A surface that mixes aromatic and aliphatic side chains with charged and polar ones sets a binder a balancing problem: burying nonpolar atoms generally pays, but each polar group cut off from water needs a new partner. The site considered here, on the DRBM domain-containing protein of Trametes cubensis, spreads such a mixture over helix, strand and loop. The binder is an antibody Fv. All structures and changes in binding described here are computed, and none is measured.

Target sequence, possibly one domain of the protein: MWGYLPQLNQWGGTALNWETERVGGKDHIPIFKAIPVYHGERLEVFAAQGESKKAAKENAAALMAQSGHC

Starting Fv: VH: EVQLVESGGGLVQPGGSLRLSCAASGFTSSNNAYHWVRQAPGKGLEWVASIFPANGFTSYADSVKGRFTISADTSKNTAYLQMNSLRAEDTAVYYCARSLVPFSIRSYNYDLRPYWGQGTLVTVSS VL: DIQMTQSPSSLSASVGDRVTITCRASQSIFTRFAWYQQKPGKAPKLLIYSDDKLESGVPSRFSGSRSGTDFTLTISSLQPEDFATYYCQQFQLSPLLWTFGQGTKVEIK

Folding the sequences together gives this model.
Amino acid sequence: MWGYLPQLNQWGGTALNWETERVGGKDHIPIFKAIPVYHGERLEVFAAQGESKKAAKENAAALMAQSGHC
Amino acid sequence: EVQLVESGGGLVQPGGSLRLSCAASGFTSSNNAYHWVRQAPGKGLEWVASIFPANGFTSYADSVKGRFTISADTSKNTAYLQMNSLRAEDTAVYYCARSLVPFSIRSYNYDLRPYWGQGTLVTVSS
Amino acid sequence: DIQMTQSPSSLSASVGDRVTITCRASQSIFTRFAWYQQKPGKAPKLLIYSDDKLESGVPSRFSGSRSGTDFTLTISSLQPEDFATYYCQQFQLSPLLWTFGQGTKVEIK
């Protein structure tokens, strides 16, 4: 499945922001966490992890949109 | 065609433990949250706990924090409520509910249409 | 924590009456509202979800509306099978939690 992150960022504009941080892993296998922030509210239910900040954001975007109804 | 079946209720003494199960079937979406809601005899509905299995996020009512643990096994489509240090005020019918947690890009909305089980009775008494 | 204040706690009405039950939330951000009907010994039955959407199989005499932190269940013409207890519910995504009103018992007369 291709990512939803560009679509969500375009849709959300300035209302959608991201909190990202390294939460673990070793230097060669880092673990990052991303939390979407929409209208200033941290949507922790859609938080996700990945091996980069971008991968973590992509995984969180997928949780937000993957069961969506078009 | 969707069903939620709670099990594991029964009689237990104060200070005891009990584990409830909520078996789900007929659901087509993987992005669901499970919820436990209880109702003491003659009282209203009280939310207890929620879990979003996709990332393991959990939340609890203040009345049960530290004593109850919600969990899920996605391979079995089942949620659990581990209840420890039970008290008389925990006596209730415990309902399981399941809701979609989708975020629709096209409508700026999310559909939280919950489905409910029929409940399982927990009695905490000497 | 979000608190829900539901009113009235009980009411008496006749068949054919218009019935209105209200809930007020202490907060309104990133929430959706639902209404449930419950009869003794039964699980709650969903009537209205996502503020104003009628659940499948629920008669059209039921309707919901929202204005900010206030939302209302209306039964346009009360029927004998509508005598029950009604609960409002708020679902919140941040944090993930549910909050119920204390209930409104609708009785005959």
């Amino acid at each position: 499945m291709w990512g939803y992150l560009p679509q969500l960022n375009q849709w959300g504009g300035t209302a959608l922001n991201w909190e990202t941080e390294r939460v673990g892993g070793k230097d060669h296998i880092p673990i990052f966490k991303a939390i979407p922030v929409y209208h200033g509210e941290r949507l922790e239910v859609f938080a996700a992890q990945g091996e980069s900040k971008k991968a973590a954001k992509e995984n969180a975007a997928a949780l937000m949109a993957q069961s969506g109804h078009c | 065609e969707v069903q939620l079946v709670e099990s594991g209720g029964g009689l237990v003494q104060p200070g005891g433990s009990l584990r409830l199960s909520c078996a789900a079937s007929g659901f087509t979406s993987s992005n669901n949250a499970y919820h436990w809601v209880r109702q003491a005899p003659g009282k209203g509905l009280e939310w207890v706990a929620s879990i979003f299995p996709a990332n393991g996020f959990t939340s609890y009512a203040d009345s049960v924090k530290g004593r109850f643990t919600i969990s899920a096994d996605t391979s079995k489509n089942t949620a659990y409520l581990q209840m420890n240090s039970l008290r008389a005020e925990d006596t209730a019918v415990y309902y399981c509910a399941r809701s979609l947690v989708p975020f629709s890009i096209r409508s700026y909305n999310y559909d939280l249409r919950p489905y409910w089980g029929q409940g399982t009775l927990v009695t905490v008494s000497s | 924590d979000i608190q829900m204040t539901q009113s009235p706690s009980s009411l008496s009405a006749s068949v054919g009456d218009r019935v209105t039950i209200t809930c007020r939330a202490s907060q309104s951000i990133f929430t959706r509202f639902a209404w449930y009907q419950q009869k003794p010994g039964k699980a709650p039955k969903l009537l209205i979800y996502s503020d104003d959407k009628l659940e499948s199989g629920v008669p059209s005499r039921f309707s919901g509306s929202r204005s900010g932190t206030d939302f209302t269940l209306t039964i346009s013409s009360l029927q004998p099978e509508d005598f029950a207890t009604y609960y409002c519910q708020q679902f919140q995504l941040s944090p993930l939690l549910w909050t119920f009103g204390q209930g409104t018992k609708v009785e005959i007369k």

Binder residues carry H: for the heavy chain or L: for the light chain, and target residues have no prefix. Numbering is sequential along each chain and follows no antibody scheme. Each candidate is made from, and compared with, the current lead, initially the starting Fv.

## Candidate 1: H:F103V

With H:F103V in CDR-H3, computed binding goes down. An aromatic ring gives way to a small branched side chain, but neither Fv is placed reliably on the target, so contacts cannot explain the loss.

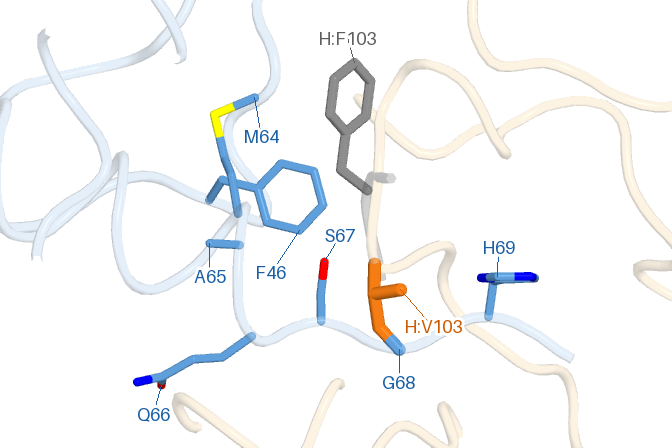
H:F103V near target F46 and M64 through H69, with the old side chain gray, the new one orange and target residues blue. The close-ups each come from a single predicted structure, whose polar contacts are dashed; only those that persist from model to model count as bonds in the text.

## Candidate 2: L:L96M

L:L96M in CDR-L3 leaves predicted binding about level and is not kept. Both side chains are nonpolar and similar in size, which may be why. The binding geometry remains uncertain.

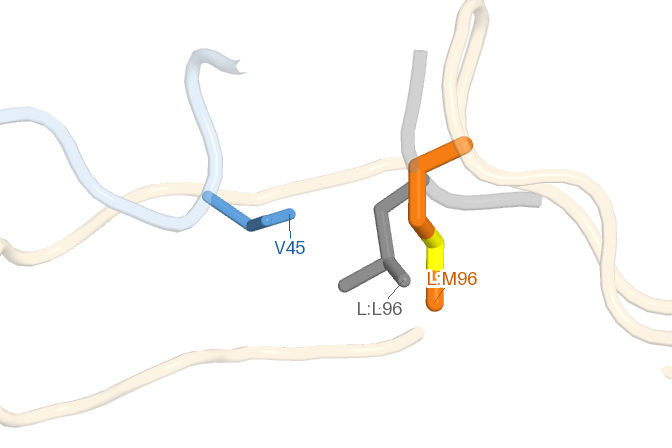
L:L96M beside target V45.

## Candidate 3: H:F52V and H:N55I

The CDR-H2 pair H:F52V and H:N55I comes out behind in the prediction. One replacement removes a ring and the other a hydrogen-bonding amide. They are not tested separately, and no dependable model shows what either touches.

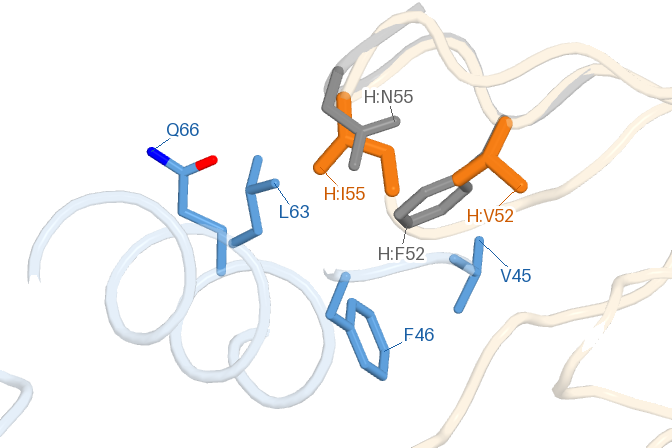
H:F52V and H:N55I near target V45, F46, L63 and Q66, with the old binder laid onto the new pose.

## Candidate 4: H:N31Q and H:Y108Q

Combining H:N31Q in CDR-H1 with H:Y108Q in CDR-H3 makes little difference to computed binding. Lengthening an amide and giving up a ring still yields no clear docking arrangement, and the starting Fv remains the current lead.

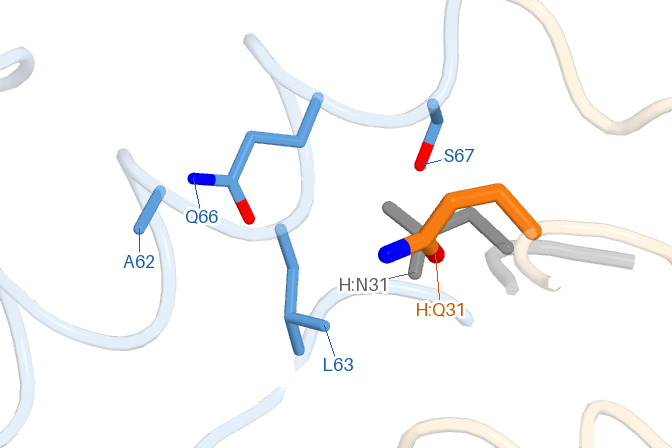
H:N31Q near target A62, L63, Q66 and S67.

## Candidate 5: H:S104P and L:Q92R

With H:S104P in CDR-H3 and L:Q92R in CDR-L3, the modelled interface improves, and this becomes the current lead. The Fv now has a credible position on the target. H:P104 only grazes W11 and Y38, while L:R92 makes no consistent contact. Proline may help by stiffening its loop, but the gain cannot be assigned to either replacement alone.

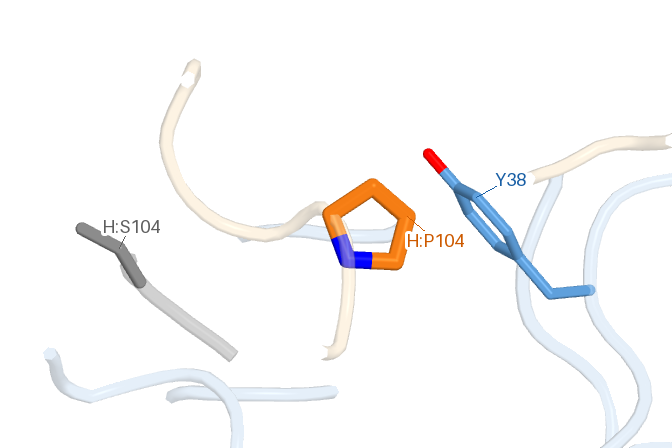
H:S104P near target Y38, with the old binder laid onto the new pose.

## Candidate 6: H:V101S and H:P104I

H:V101S and H:P104I, both in CDR-H3, send computed binding sharply down. In the current lead, H:V101 rests against V45 and F46 and its backbone hydrogen-bonds to S67, while H:P104 brushes W11 and Y38. The candidate has no reliable placement. Lost nonpolar packing, a looser loop or both could be responsible.

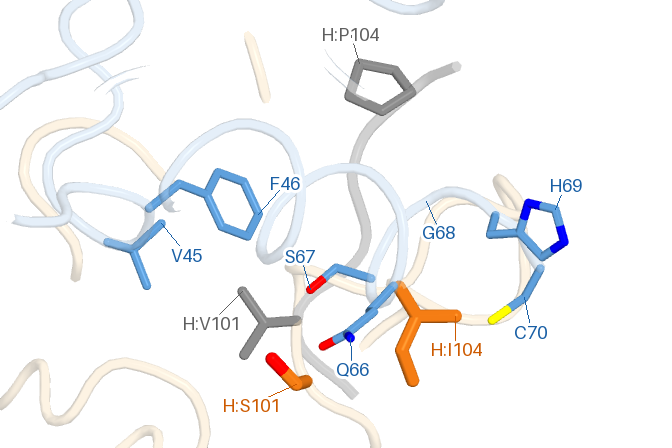
H:V101S and H:P104I near target V45, F46 and Q66 through C70, with the candidate laid onto the earlier design's pose.

## Candidate 7: H:F57R

H:F57R in CDR-H2 is computed to be strongly unfavorable. The phenylalanine lies against E44 and V45. Arginine could in principle pair with E44, yet the binding geometry becomes uncertain, suggesting that a ring suits this spot better than a flexible, charged chain.

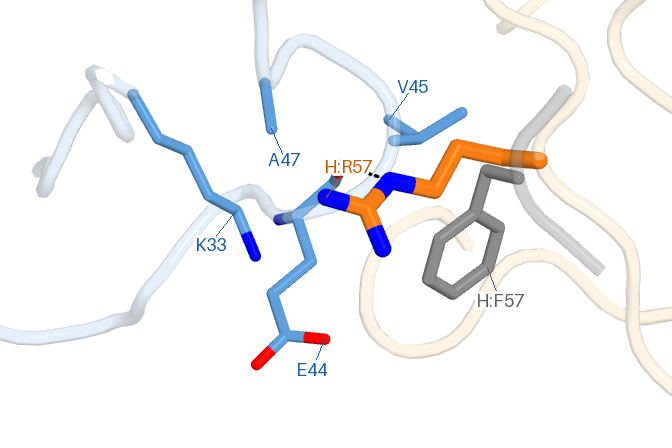
H:F57R near target K33, E44, V45 and A47.

## Candidate 8: L:S94Y

After L:S94Y in CDR-L3, the modelled interface deteriorates. Serine hydrogen-bonds to the backbone of R42, whereas the tyrosine variant cannot be positioned with confidence. Tyrosine also has a hydroxyl, but probably holds it too far out to make the same bond.

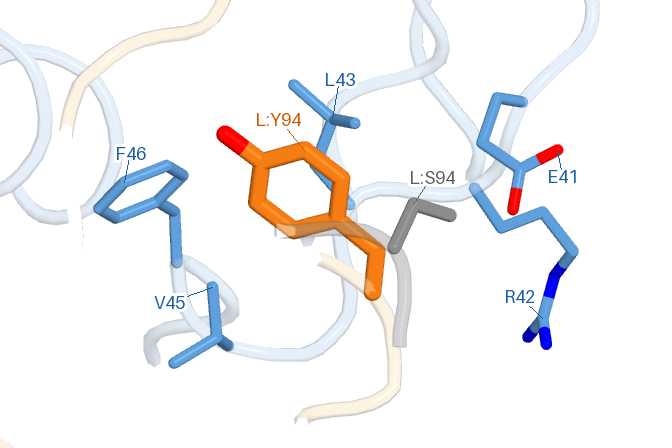
L:S94Y near target E41, R42, L43, V45 and F46.

## Candidate 9: L:L93I

L:L93I in CDR-L3 comes out roughly even in the prediction and is not adopted. Leucine touches V45 and F46, while isoleucine keeps only F46. This nonpolar contact appears to tolerate a change in branching.

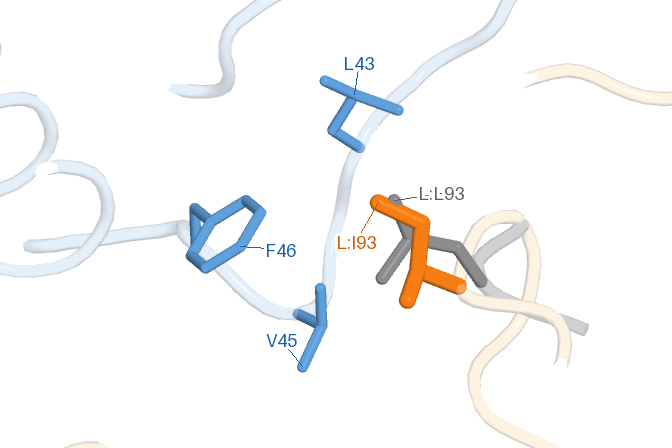
L:L93I beside target L43, V45 and F46.

## Candidate 10: H:I105F

With H:I105F in CDR-H3, computed binding goes up by a large margin, and the replacement joins the current lead. Isoleucine packs only against W11. Phenylalanine keeps that contact and extends to Y4, Q7, L8 and A65, all in helices, while neighboring H:R106 gains packing against Y4. The broad ring likely covers a largely nonpolar surface that isoleucine cannot span.

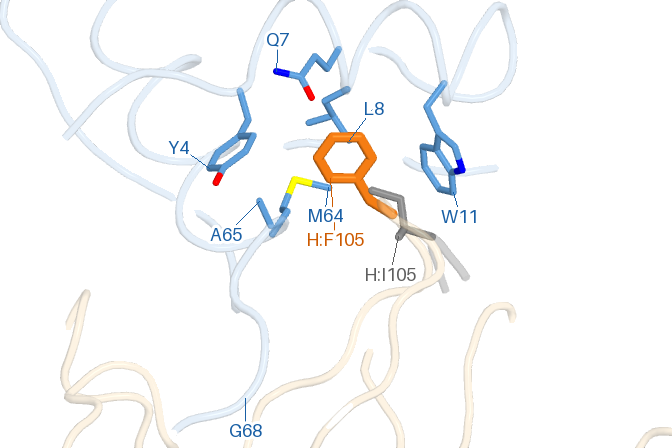
H:I105F among target Y4, Q7, L8, W11, M64, A65 and G68.

## Candidate 11: H:F52L

H:F52L in CDR-H2 falls far behind in the prediction. The ring contacts V45, F46 and L63, but leucine reaches only V45. H:V101 also loses V45 and H:F103 loses Y38, and a new hydrogen bond from H:S29 to the H69 backbone does not compensate. Being nonpolar seems insufficient here without the ring's size and shape.

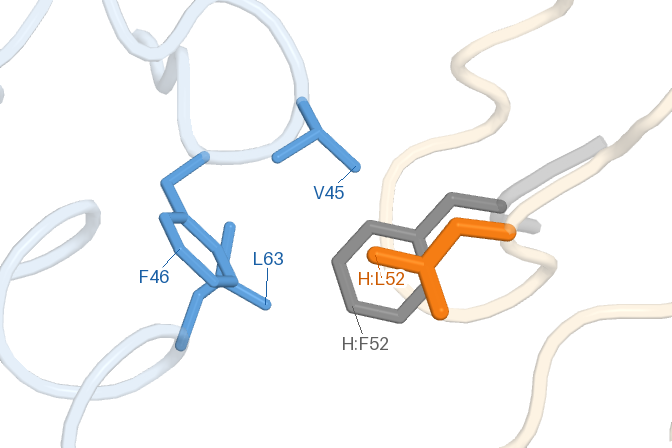
H:F52L beside target V45, F46 and L63.

## Candidate 12: H:F103M and H:F105L

Together, H:F103M and H:F105L in CDR-H3 are computed to be highly unfavorable. H:F103 packs against W11, Y38, L43, F46 and M64; methionine keeps F46 and M64 and adds S67. H:L105 holds L8, W11 and A65 but gives up Y4 and Q7.

Elsewhere, H:R106 leaves Y4 and L:S94 loses a hydrogen bond to E41, while H:N31 meets S67, H:P104 meets M64 and L:S28 bonds to E41. Reduced aromatic coverage is a plausible cause, though each replacement's share is unknown.

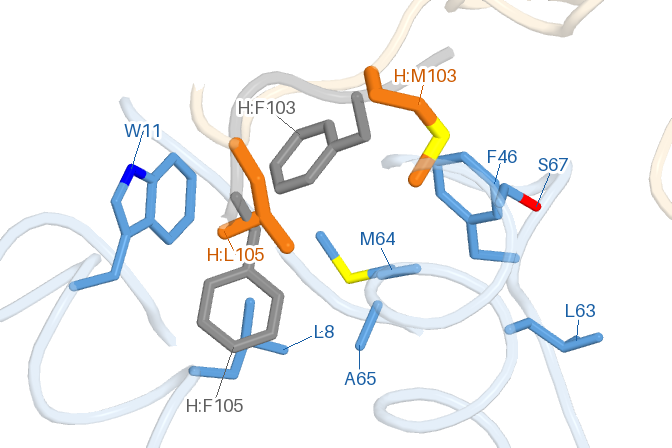
H:F103M and H:F105L near target L8, W11, F46, M64, A65 and S67.

## Candidate 13: H:F103H

H:F103H lowers computed binding. Histidine touches M64 and A65, abandoning W11, Y38, L43 and F46. H:F105 trades Y4 and Q7 for L16, Y38 and M64, and H:P104 loses W11. The smaller, more polar ring apparently cannot hold the loop in the same arrangement.

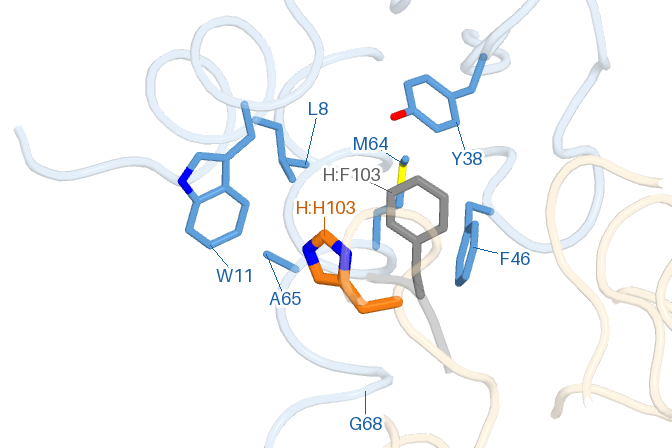
H:F103H near target W11, Y38, F46, M64 and A65.

## Candidate 14: L:I29L

Under L:I29L in CDR-L1, predicted binding is essentially unchanged, so isoleucine stays. Both isomers contact E41, and leucine exchanges H39 for Y38, seemingly an even trade.

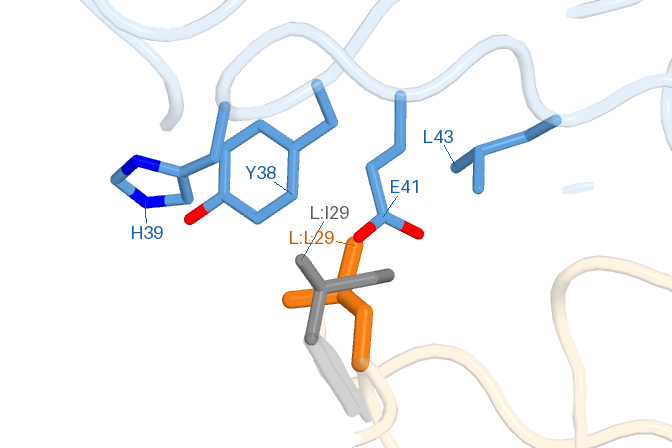
L:I29L near target Y38, H39, E41 and L43.

## Candidate 15: H:F103N

H:F103N comes out behind in the prediction. Of the ring's packing partners, asparagine retains only F46, although it hydrogen-bonds to the M64 backbone. H:P104 gains M64, but H:F105 loses Y4 and Q7, and H:R106 loses Y4. The polar bond seems a poor return for the nonpolar burial given up.

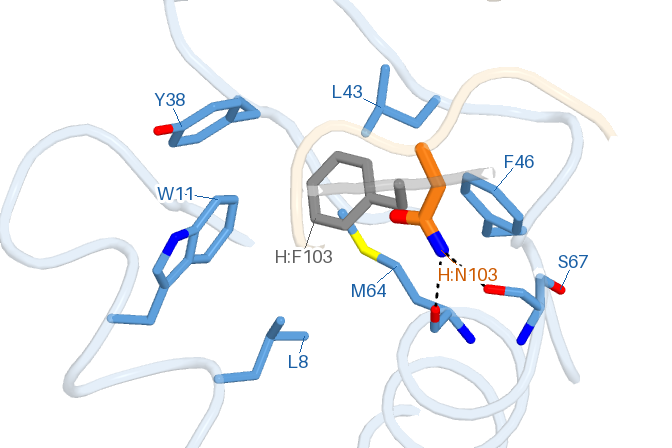
H:F103N near target W11, Y38, L43, F46 and M64.

## Candidate 16: H:F105V

With H:F105V, the modelled interface deteriorates badly. Valine reaches W11 alone, losing Y4, Q7, L8 and A65. The contacts of H:F103 with Y38 and H:R106 with Y4 also disappear, as does the L:S94 hydrogen bond to E41. Like the original isoleucine, valine appears too small for this surface.

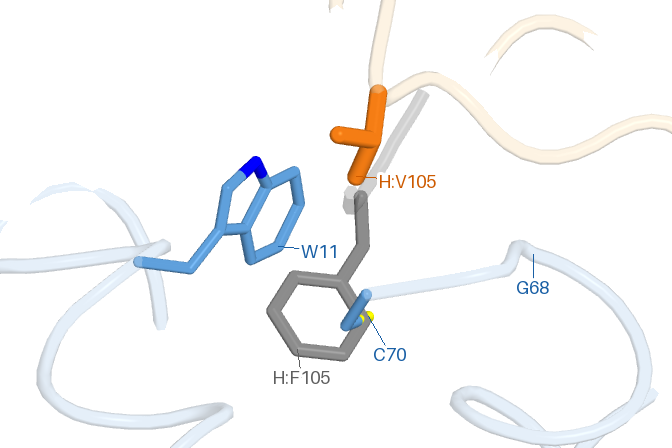
H:F105V near target W11, G68 and C70, with the old binder laid onto the new pose.

## Candidate 17: L:S94Y

L:S94Y, now made in a lead containing H:F105, drives computed binding far down. Here serine hydrogen-bonds to E41, and tyrosine again leaves the Fv without a trustworthy placement. Both attempts suggest that the space beside E41 and R42 suits a short polar side chain.

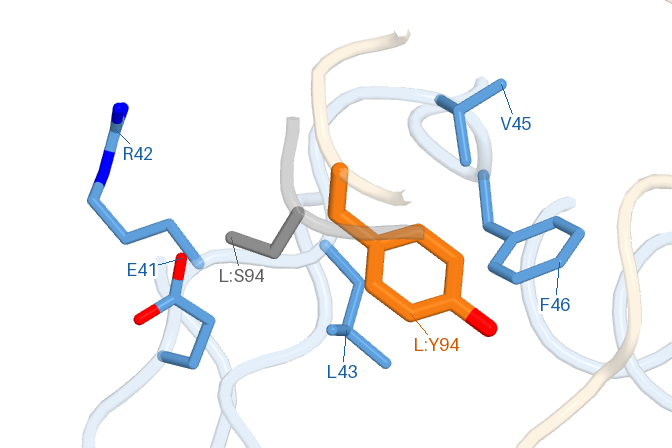
L:S94Y beside target E41, R42, L43, V45 and F46.

## Candidate 18: H:F57Y

H:F57Y in CDR-H2 is computed to be favorable and is kept. Tyrosine lies against E44 and V45 just as phenylalanine does, so the contacts do not explain the gain. Its hydroxyl may suit the polar surroundings of E44 while the ring preserves the packing.

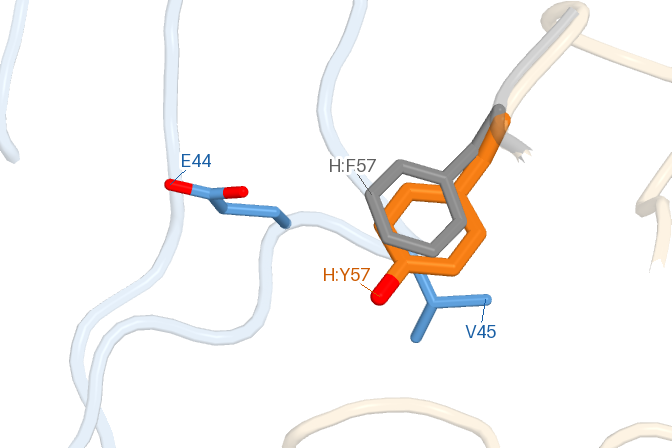
H:F57Y beside target E44 and V45.

## The resulting Fv

Candidate 18 is the best design overall, carrying H:F57Y, H:S104P, H:I105F and L:Q92R. It comes out far ahead of the starting Fv in the prediction, and its interface is modelled with moderate confidence.

Final Fv: VH: EVQLVESGGGLVQPGGSLRLSCAASGFTSSNNAYHWVRQAPGKGLEWVASIFPANGYTSYADSVKGRFTISADTSKNTAYLQMNSLRAEDTAVYYCARSLVPFPFRSYNYDLRPYWGQGTLVTVSS VL: DIQMTQSPSSLSASVGDRVTITCRASQSIFTRFAWYQQKPGKAPKLLIYSDDKLESGVPSRFSGSRSGTDFTLTISSLQPEDFATYYCQQFRLSPLLWTFGQGTKVEIK

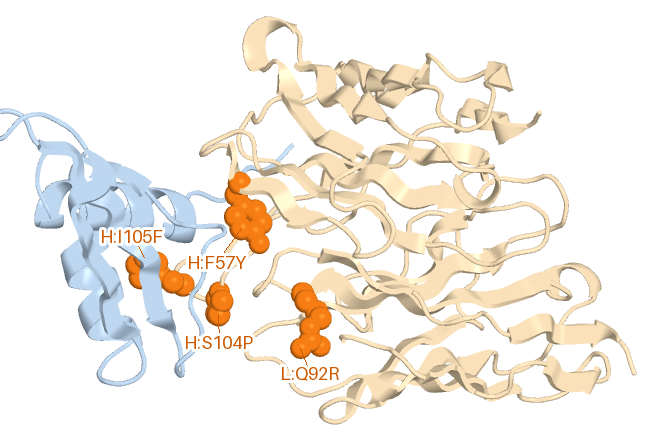
The whole final complex, with the target pale blue, the binder pale orange and side chains that differ from the start as orange spheres.

## What this target wants

The predictions favor aromatic rings over the target's nonpolar surface. In CDR-H3, H:F105 covers the helical patch of Y4, Q7, L8, W11 and A65, and H:F103 spans W11, Y38, L43, F46 and M64. Between them, H:P104 touches W11, though its benefit is seen only together with L:Q92R. In CDR-H2, H:F52 lies on V45 and F46, and tyrosine is preferred at H:57, beside E44 and V45.

Aliphatic H:V101, L:L93 and L:L96 complete the packing around V45. Modelled hydrogen bonds link H:N55 to the V45 and A47 backbone, the H:V101 backbone to S67, H:R106 to Y4, and the small L:S94 to E41 and the R42 backbone. Leucine and isoleucine serve about equally at L:29 and L:93.

The predictions disfavor smaller aliphatic side chains at H:52 and H:105, smaller or more polar ones at H:103, arginine at H:57 and the bulk of tyrosine at L:94.